# Fitting an antibody to the helices and loops of a bacterial dehydratase

The site considered here, on a putative pterin-4-alpha-carbinolamine dehydratase from Acidobacteriota, poses a problem of mixed chemistry. One helix and the loop after it present mostly small, uncharged side chains, while a second helix and the end of the chain intersperse acids with bases. An antibody Fv has to cover both kinds of surface while making up for the water it strips from polar groups.

Target sequence: MSDPLDSTQLNAALATLPGWSLQGNAIQRQFTITSFPDAVAVLTRLAFEAESVDHHPDFVLEYRRLTVRFWTHTANGVTQKDVDGARTAERLVGQYAVFEK

Starting Fv: VH: QVQLVQSGAEVKKPGASVKVSCKASGYTFTKYYMNWMRQAPGQGLEWMGWINANNGEATYADKFQGRVTFTLDTSISTAYMELSRLRSDDTAVYYCARLPTDASYRSTAYWGQGTLVTVSS VL: DVVMTQSPLSLPVTLGQPASISCRSSQSVSDSQGLNFLHWYLQKPGQSPQLLIYLASNRASGVPDRFSGSGSGTDFTLKISRVEAEDVGVYYCMQQLDVPLTFGQGTKLEIK

Predicted structure:
């Protein structure tokens, strides 16, 4: 469904996604990757996954810092597709990120 | 290395309030939600709610709505739970906890040592 | 609210024998991607709960491999291949998909 999540649904999702936060009408997280080549590699892997599910994040890569931002244009906000994207990003990118306590 | 250290046991009379502290160390306090649970003597665990340490937004289980307040002092990495208008059936051990996340490859949980709150006339 | 039902509630076991605990939820605790937000805790006598299994089947760090979790959707199982004396305590399942977060009633494991 492409309906925006209400605040209760969104908070339940964010409670399991440390480092992700609501910024305007989107959820986002910045990852610090262990090396620049790994950052380019995992960005590419995430791009393939985004294409396969036809739901694409915004990316900003600044050296080893990768910001991933999900929102749904047609809902002008955050939907379940964006949460699914964030969980996928955690699995694909997080294993290369510099450990943060 | 991660620790959640709670304030000591309290004895209260019905109608009073109690405030339990939970000091976190060993991790980035503002990146995680802090959960509060309680356990009455001889009984199971009950979720009271959580607070987002990034923005201070709290969610309370319906049973406690209106009587419980979660707050933070991020400068000392400490969460607080205040329960008002205490009744004898509020006698329980109260826990703060960082619960599992959808971490990319490994997840874990950390619980405080518990704070016994006894409410008796 | 999602109701979590454990069985049995009391589990006497002979040392060295296997043990199995069931947890059933009143509605699915799987997300849209099939991830099961179901965790198992052990509360040893006089202690805080400690995580054993997260996301249905993953052992937490430091947990012996005699503990295993399985299941999906609404039916979950914790198994101990050979019970040791240190396994005594109360086992809880917990769902973390829907607010409010809810626990099972607990299963008290004892050595007989």
């Amino acid at each position: 469904m492409s309906d925006p999540l209400d605040s209760t649904q969104l908070n339940a999702a964010l409670a399991t996604l440390p480092g992700w936060s609501l910024q305007g009408n989107a959820i986002q997280r910045q990852f610090t990757i262990t090396s620049f080549p790994d950052a380019v590699a995992v960005l590419t892997r995430l791009a393939f996954e985004a294409e396969s599910v036809d739901h694409h994040p915004d990316f900003v890569l600044e050296y080893r810092r990768l910001t991933v931002r999900f929102w749904t244009h047609t809902a002008n906000g955050v939907t379940q597709k964006d949460v699914d994207g964030a969980r996928t990003a955690e699995r694909l990118v997080g294993q290369y990120a510099v450990f943060e306590k | 290395q991660v620790q959640l250290v709670q304030s000591g046991a309290e004895v209260k009379k019905p109608g009073a309030s109690v405030k339990v502290s939970c000091k976190a160390s060993g991790y980035t306090f503002t990146k995680y939600y802090m959960n509060w649970m309680r356990q009455a003597p001889g009984q199971g665990l009950e979720w009271m709610g959580w607070i987002n340490a990034n923005n201070g937004e709290a969610t309370y289980a319906d049973k406690f709505q209106g009587r419980v307040t979660f707050t933070l002092d991020t400068s000392i990495s400490t969460a607080y739970m205040e329960l008002s208008r205490l009744r004898s059936d509020d006698t329980a051990v109260y826990y703060c906890a960082r619960l599992p996340t959808d971490a990319s490859y490994r997840s874990t949980a950390y619980w405080g040592q518990g704070t016994l709150v006894t409410v008796s006339s | 609210d999602v109701v979590m039902t454990q069985s049995p509630l009391s589990l006497p076991v002979t040392l060295g024998q296997p043990a199995s605990i069931s947890c059933r939820s009143s509605q699915s605790v799987s997300d849209s991607q099939g991830l099961n937000f179901l965790h198992w805790y052990l509360q040893k006598p006089g202690q805080s709960p400690q995580l054993l299994i997260y996301l249905a089947s993953n052992r937490a760090s430091g947990v012996p491999d005699r503990f295993s979790g399985s299941g999906s959707g609404t039916d979950f199982t914790l198994k101990i291949s050979r019970v040791e004396a240190e396994d005594v305590g109360v086992y809880y399942c917990m769902q973390q998909l829907d607010v409010p977060l809810t626990f099972g009633q607990g299963t008290k494991l004892e050595i007989k």

All structures and binding outcomes here are computed predictions, with no experimental measurements behind them. Residues are numbered sequentially along each chain, not by an antibody convention. Each candidate is made from, and compared with, the best design so far, called the template.

## 1. Light-chain leucine 35 to aspartate

Swapping light-chain leucine 35 to aspartate leaves the predicted interaction with the target about the same. The leucine only grazes target Arg91, and the aspartate makes no lasting contact, so placing an acid near this arginine yields no salt bridge. The starting design remains the template.

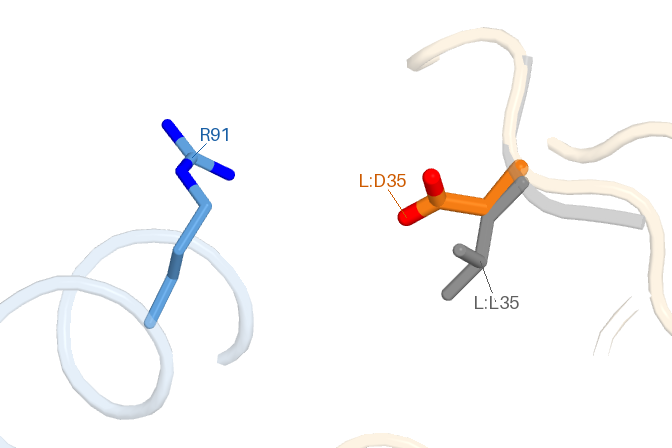
Light-chain leucine 35 to aspartate beside target Arg91, with the old side chain gray, the new one orange and the target blue. Only one of the repeated predictions is pictured each time, with dashes for its possible hydrogen bonds; some don't hold up in repeat predictions, and the text doesn't count them.

## 2. Heavy-chain lysine 31 to aspartate

Predicted affinity after the swap of heavy-chain lysine 31 to aspartate stands roughly level with that of the template. A salt bridge to target Glu100 gives way to packing and a backbone hydrogen bond with target Gly19. The new contacts may offset the lost charge pair, and the swap is not kept.

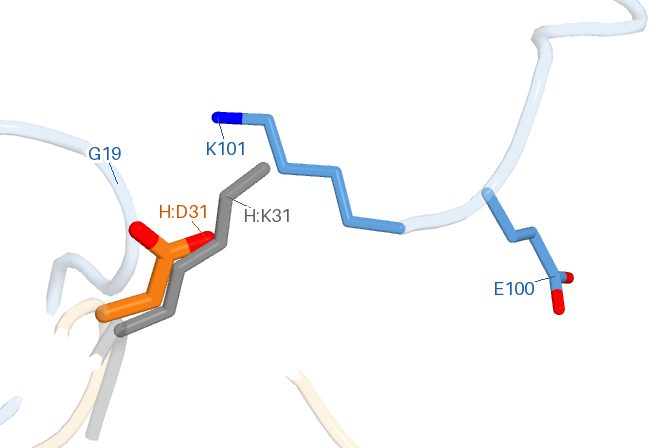
Heavy-chain lysine 31 to aspartate, with target Gly19, Glu100 and Lys101.

## 3. Heavy-chain positions 32, 54 and 101

Once heavy-chain tyrosine 32 to methionine, asparagine 54 to lysine and threonine 101 to proline are introduced, the Fv is predicted to be a far weaker binder. In the template, heavy-chain Tyr32 and Thr101 both rest on target Pro18, the threonine also meets target Thr16, and heavy-chain Asn54 skims target Ser21. The candidate cannot be placed reliably and is dropped. Proline may distort its loop, but no swap is tested alone.

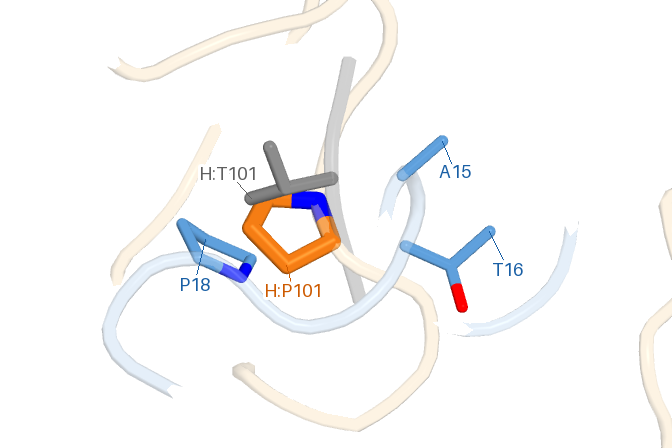
Heavy-chain threonine 101 to proline, with target Ala15, Thr16 and Pro18.

## 4. Heavy-chain positions 31 and 32, light-chain position 96

Following heavy-chain lysine 31 to tyrosine, heavy-chain tyrosine 32 to aspartate and light-chain glutamine 96 to tyrosine, the modelled complex is far less stable. The original residues meet target Glu100, Pro18 and Thr16, respectively, and no dependable structure emerges for their replacements. Lost ring packing on the proline or crowding at the threonine could contribute. The template stays.

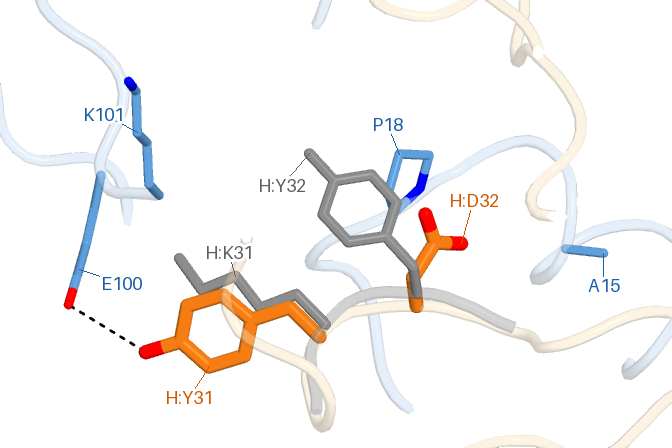
Heavy-chain lysine 31 to tyrosine and tyrosine 32 to aspartate, with target Pro18, Glu100 and Lys101.

## 5. Heavy-chain positions 26 and 102, light-chain position 37

The set of heavy-chain glycine 26 to lysine, heavy-chain aspartate 102 to histidine and light-chain phenylalanine 37 to tyrosine greatly underperforms the template in predicted binding. Heavy-chain Gly26 has no steady contact, but the other two residues lie against target Thr16 and Arg87, and the aspartate forms a salt bridge with that arginine. Disturbing this cluster may be why no convincing binding mode appears. The set is discarded.

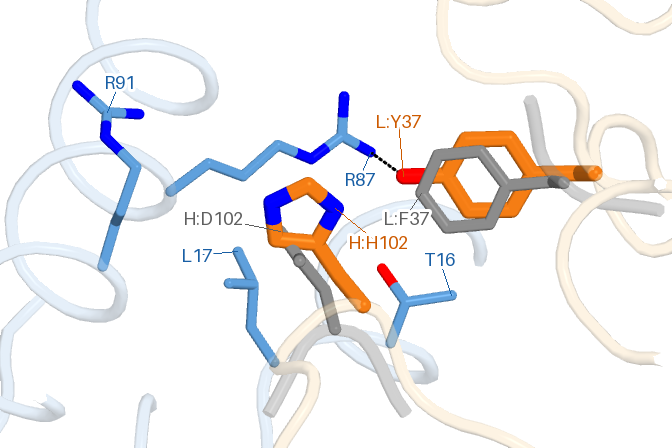
Heavy-chain aspartate 102 to histidine and light-chain phenylalanine 37 to tyrosine, with target Thr16 and Arg87.

## 6. Heavy-chain positions 27 and 102, light-chain position 37

Combining heavy-chain tyrosine 27 to arginine, heavy-chain aspartate 102 to tyrosine and light-chain phenylalanine 37 to tryptophan weakens the predicted interaction. Heavy-chain position 27 loses a marginal contact with target Lys101. Heavy-chain Tyr102 keeps the backbone hydrogen bond to target Thr16 but cannot form the salt bridge to Arg87, and light-chain Trp37 meets the threonine without packing against the arginine.

Light-chain Ser32 and Gln33 also lose hydrogen bonds around target Gln80 and Asp84, suggesting that the bulkier rings displace their loop. None of these swaps is kept.

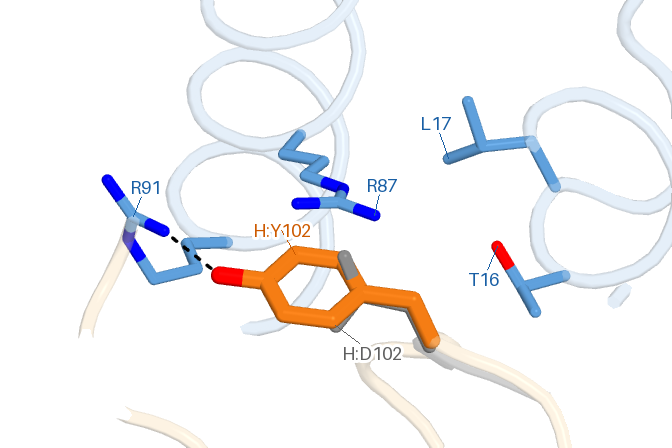
Heavy-chain aspartate 102 to tyrosine, with target Thr16, Leu17 and Arg87.

## 7. Heavy-chain tyrosine 33 to leucine

Computed affinity after heavy-chain tyrosine 33 to leucine stands far below that of the template. The tyrosine covers target Leu14 and Ala15 and hydrogen-bonds to Asn11, whereas the leucine candidate finds no well-defined position. Leucine is hydrophobic but has neither the flat ring nor the hydroxyl, and this swap alone cannot show which loss matters. The template stays.

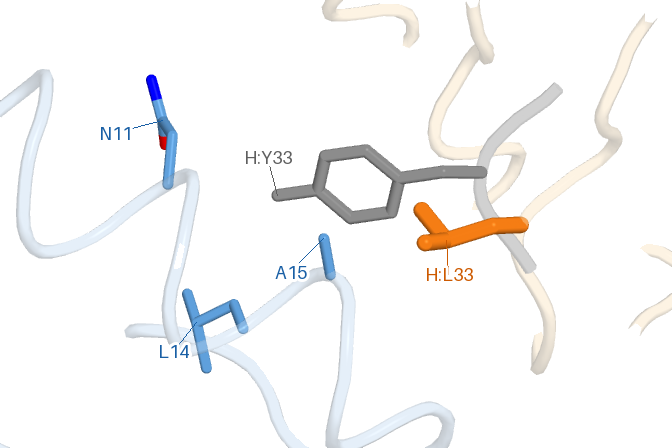
Heavy-chain tyrosine 33 to leucine, with target Asn11, Leu14 and Ala15.

## 8. Heavy-chain positions 27 and 104, light-chain position 97

Once heavy-chain tyrosine 27 to aspartate, heavy-chain serine 104 to arginine and light-chain leucine 97 to tyrosine are introduced, the Fv is expected to bind more weakly. The first and last of these positions make at most glancing contacts. Heavy-chain Arg104 exchanges the serine's hold on target Gly94 for a hydrogen bond to the Arg87 backbone and packing against Arg91. Meanwhile, heavy-chain Asp102 loses its packing with target Thr16 and Arg87, so the long side chain may unsettle its neighbours. The candidate is dropped.

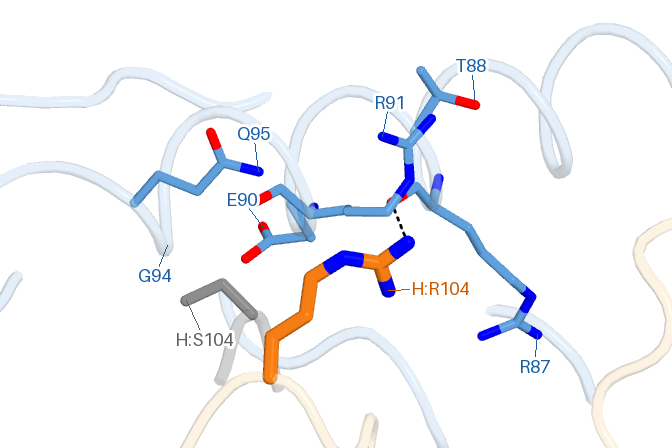
Heavy-chain serine 104 to arginine, with target Arg87, Glu90, Arg91 and Gly94.

## 9. Light-chain phenylalanine 37 to tyrosine

Following light-chain phenylalanine 37 to tyrosine alone, the complex is predicted to be far less stable. The phenylalanine sits against target Thr16 and Arg87, and adding a hydroxyl leaves no trustworthy bound structure. The oxygen plausibly lacks room or a hydrogen-bond partner. This swap is rejected, and it could be enough to account for candidate 5.

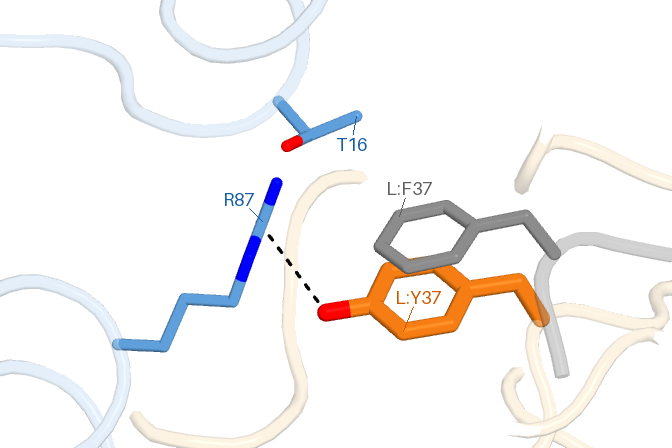
Light-chain phenylalanine 37 to tyrosine, with target Thr16 and Arg87.

## 10. Heavy-chain tyrosine 33 to phenylalanine

The candidate carrying heavy-chain tyrosine 33 to phenylalanine outperforms the template in predicted binding. The ring still covers target Leu14 and Ala15, and it now lies against Asn11 instead of hydrogen-bonding to it. Heavy-chain Lys31 also gains a backbone hydrogen bond with target Gly19.

Read alongside the leucine swap, this suggests that the ring is the useful part of the tyrosine. An interfacial hydrogen bond does not always repay the cost of removing its partners from water. This candidate becomes the template.

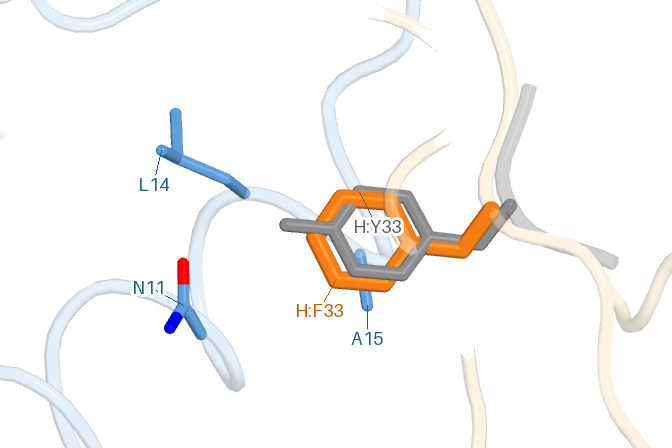
Heavy-chain tyrosine 33 to phenylalanine, with target Asn11, Leu14 and Ala15.

## 11. Heavy-chain tryptophan 50 to isoleucine

The thing to know about heavy-chain tryptophan 50 to isoleucine is that it greatly weakens the predicted interaction. The indole spans target Asn11, Ala12 and Ala15, and without it the placement of the Fv becomes uncertain. A small branched side chain probably cannot cover the same stretch of helix. Tryptophan stays.

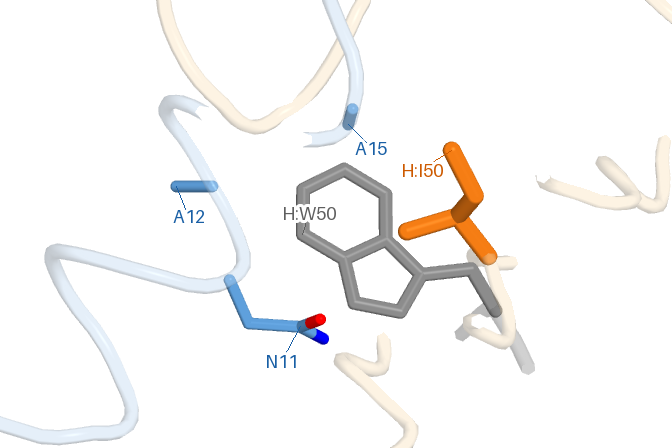
Heavy-chain tryptophan 50 to isoleucine, with target Asn11, Ala12 and Ala15.

## 12. Light-chain glutamine 96 to leucine

Modelled affinity after light-chain glutamine 96 to leucine stands far below that of the template. Both side chains contact target Thr16. Elsewhere, heavy-chain Trp50 loses packing with target Asn11, and heavy-chain Tyr105 with target Gly94. These modest changes do not readily explain so large a drop, and glutamine is retained.

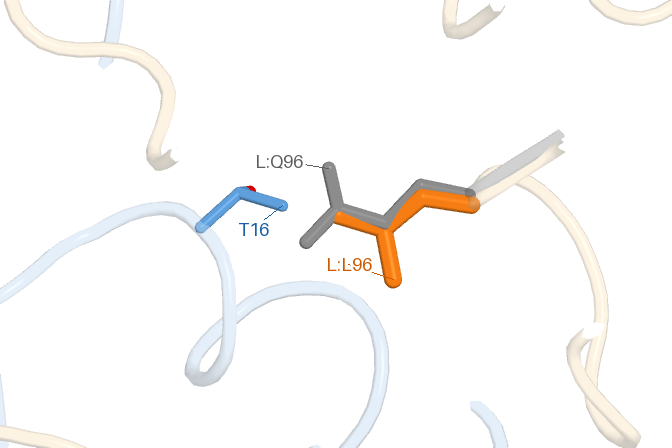
Light-chain glutamine 96 to leucine, with target Thr16.

## 13. Heavy-chain positions 102, 106 and 107

Once heavy-chain aspartate 102 to valine, arginine 106 to threonine and serine 107 to threonine are introduced, the Fv is predicted to be a tighter binder. In the current template, the aspartate's only steady contact is its backbone hydrogen bond with target Thr16. Valine preserves that bond and adds packing against target Thr16 and Glu90. Neither new threonine holds the target, and the old arginine only brushes target Glu100.

Heavy-chain Ala103 now reaches target Pro18 and heavy-chain Tyr105 hydrogen-bonds to target Arg29, although heavy-chain Lys31 loses its salt bridge. Valine is the most direct explanation, but the threonines could be reshaping the loop, so the credit belongs to the set. All three swaps enter the template.

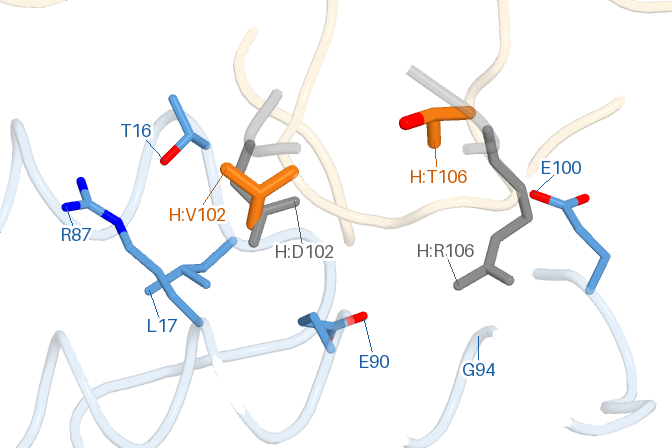
Heavy-chain aspartate 102 to valine and arginine 106 to threonine, with target Thr16, Arg87, Glu90 and Glu100.

## 14. Light-chain phenylalanine 37 to arginine

Following light-chain phenylalanine 37 to arginine, the computed complex is less stable. Ring packing against target Thr16 and Arg87 disappears, and a positive charge now sits beside Arg87. Lost packing and repulsion probably outweigh the hydrogen bonds gained elsewhere with target Asn11 and Gln80. The template is unchanged.

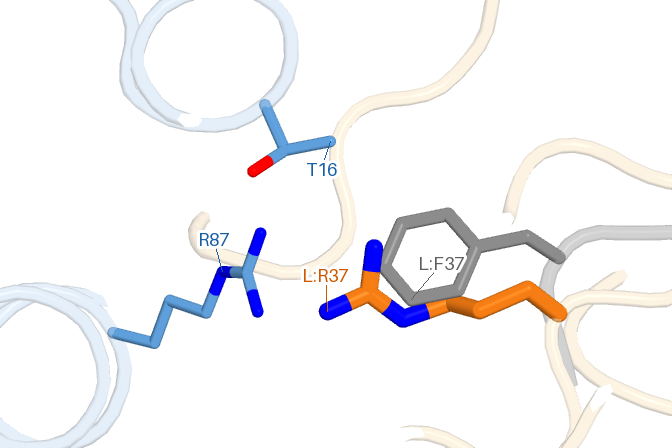
Light-chain phenylalanine 37 to arginine, with target Thr16 and Arg87.

## 15. Heavy-chain positions 31, 102 and 105

The set of heavy-chain lysine 31 to isoleucine, valine 102 to threonine and tyrosine 105 to aspartate roughly matches the template in predicted binding. The isoleucine rests on target Pro18 and gives up the backbone bond to Gly19. The threonine keeps its own backbone bond to target Thr16 and trades packing for hydrogen bonds to Thr16 and Arg87. The aspartate meets target Phe99 in place of Pro18, Arg29 and Glu100. Gains and losses appear to cancel, and the set is not kept.

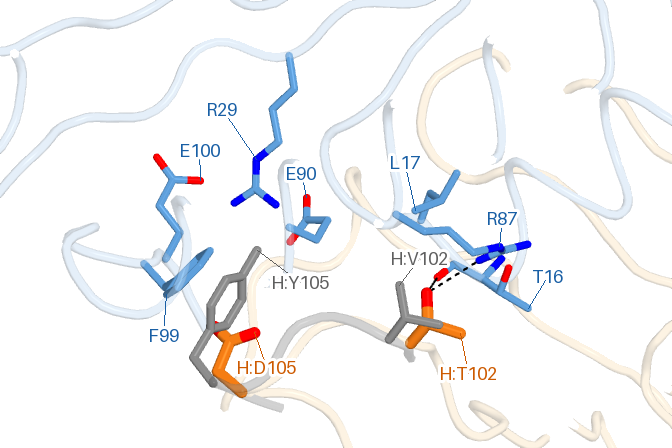
Heavy-chain valine 102 to threonine and tyrosine 105 to aspartate, with target Thr16, Arg29, Arg87 and Phe99.

## 16. Heavy-chain positions 52 and 104, light-chain position 31

Combining heavy-chain asparagine 52 to aspartate, heavy-chain serine 104 to glycine and light-chain aspartate 31 to serine sharply weakens the predicted interaction. The original heavy-chain residues only skim target Asn11 and Gly94, whereas light-chain Asp31 forms a salt bridge with target Arg87. Its removal is a plausible cause, though glycine may also loosen the heavy-chain loop. No reliable structure is available to distinguish these ideas, and the template stays.

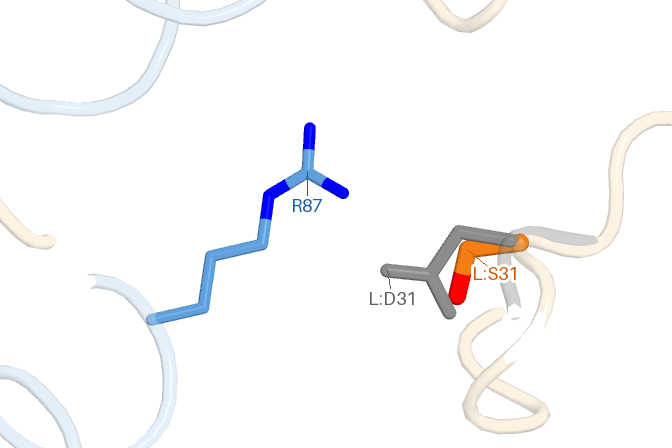
Light-chain aspartate 31 to serine beside target Arg87, with the candidate laid onto the template's pose.

## 17. Heavy-chain positions 33 and 104, light-chain position 32

Expected affinity after heavy-chain phenylalanine 33 to tyrosine, heavy-chain serine 104 to aspartate and light-chain serine 32 to aspartate stands far below that of the template. The restored tyrosine hydrogen-bonds to the backbone of target Asn11 but reverses an earlier favourable swap. Heavy-chain Asp104 pairs with target Arg29 while approaching the like charge of Glu90, and light-chain Asp32 loses the serine's hydrogen bond to target Asp84. Placing acids near acids probably compounds the reversal, and the candidate is discarded.

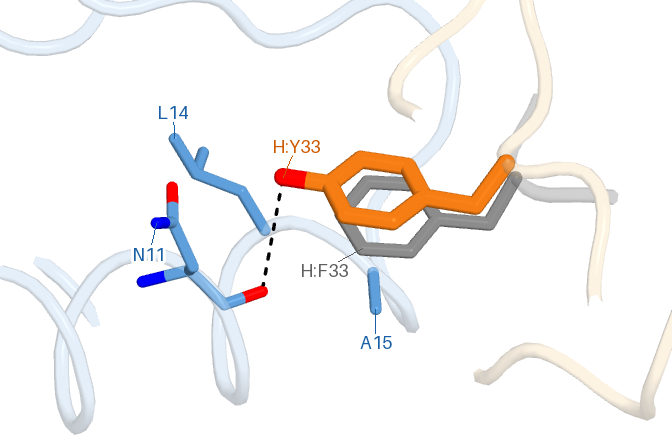
Heavy-chain phenylalanine 33 to tyrosine, with target Asn11, Leu14 and Ala15.

## 18. Heavy-chain lysine 31 to histidine

Once heavy-chain lysine 31 to histidine is introduced, the Fv is predicted to bind more tightly. In the template, the lysine has no salt bridge and lies near the positive charge of target Arg29. Histidine keeps the backbone bond to target Gly19 and adds hydrogen bonds to the backbones of Glu100 and Lys101, while heavy-chain Tyr105 gains a hydrogen bond to target Glu90. A mostly neutral imidazole probably relieves repulsion while still offering polar contacts. The swap is kept.

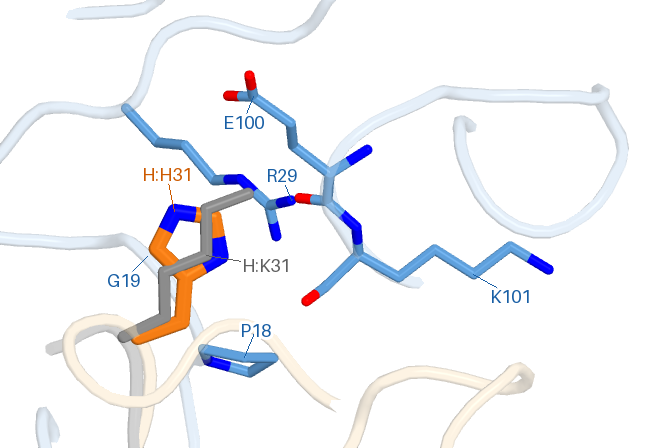
Heavy-chain lysine 31 to histidine, with target Gly19, Arg29, Glu100 and Lys101.

## What this target wants from a binder

Candidate 18 is the best design overall, with predicted binding far better than that of the start. It carries heavy-chain His31, Phe33, Val102, Thr106 and Thr107 with an unchanged light chain, and its interface is modelled with confidence.

Final Fv: VH: QVQLVQSGAEVKKPGASVKVSCKASGYTFTHYFMNWMRQAPGQGLEWMGWINANNGEATYADKFQGRVTFTLDTSISTAYMELSRLRSDDTAVYYCARLPTVASYTTTAYWGQGTLVTVSS VL: DVVMTQSPLSLPVTLGQPASISCRSSQSVSDSQGLNFLHWYLQKPGQSPQLLIYLASNRASGVPDRFSGSGSGTDFTLKISRVEAEDVGVYYCMQQLDVPLTFGQGTKLEIK

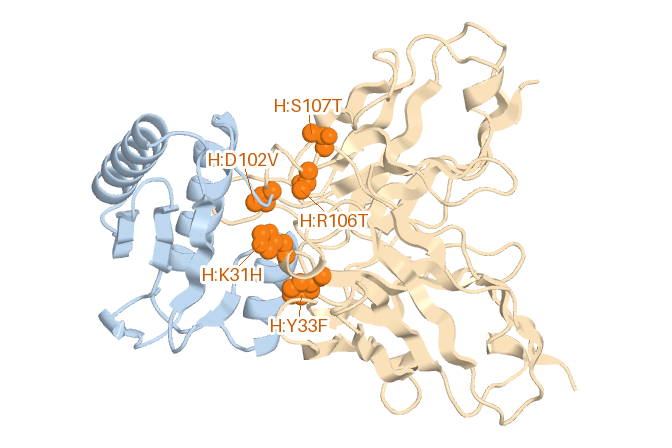
The whole final complex, with the target pale blue, the Fv pale orange and the side chains that differ from the start as orange spheres.

The predictions favour broad aromatic rings over the target helix from Asn11 to Ala15, supplied by heavy-chain Phe33 and Trp50. Around target Thr16 they favour light-chain Phe37 and Gln96, together with a compact residue such as valine at heavy-chain position 102 that preserves the backbone hydrogen bond. Heavy-chain Tyr32, Thr101, Ala103 and Tyr105 cover target Pro18, and histidine suits heavy-chain position 31, between target Gly19 and the end of the target chain.

On the charged helix, the best models retain polar partners: light-chain Asp31 for target Arg87, and light-chain Ser32 and Gln33 for target Gln80, Asp84, Thr88 and Arg91.

The predictions disfavour branched aliphatic replacements for the rings at heavy-chain positions 33 and 50, leucine at light-chain position 96, and a hydroxyl or positive charge at light-chain position 37. Less certainly, because the evidence comes from combined swaps, they also disfavour rings at heavy-chain position 102, removal of light-chain Asp31, and new acids beside target Asp84 or Glu90.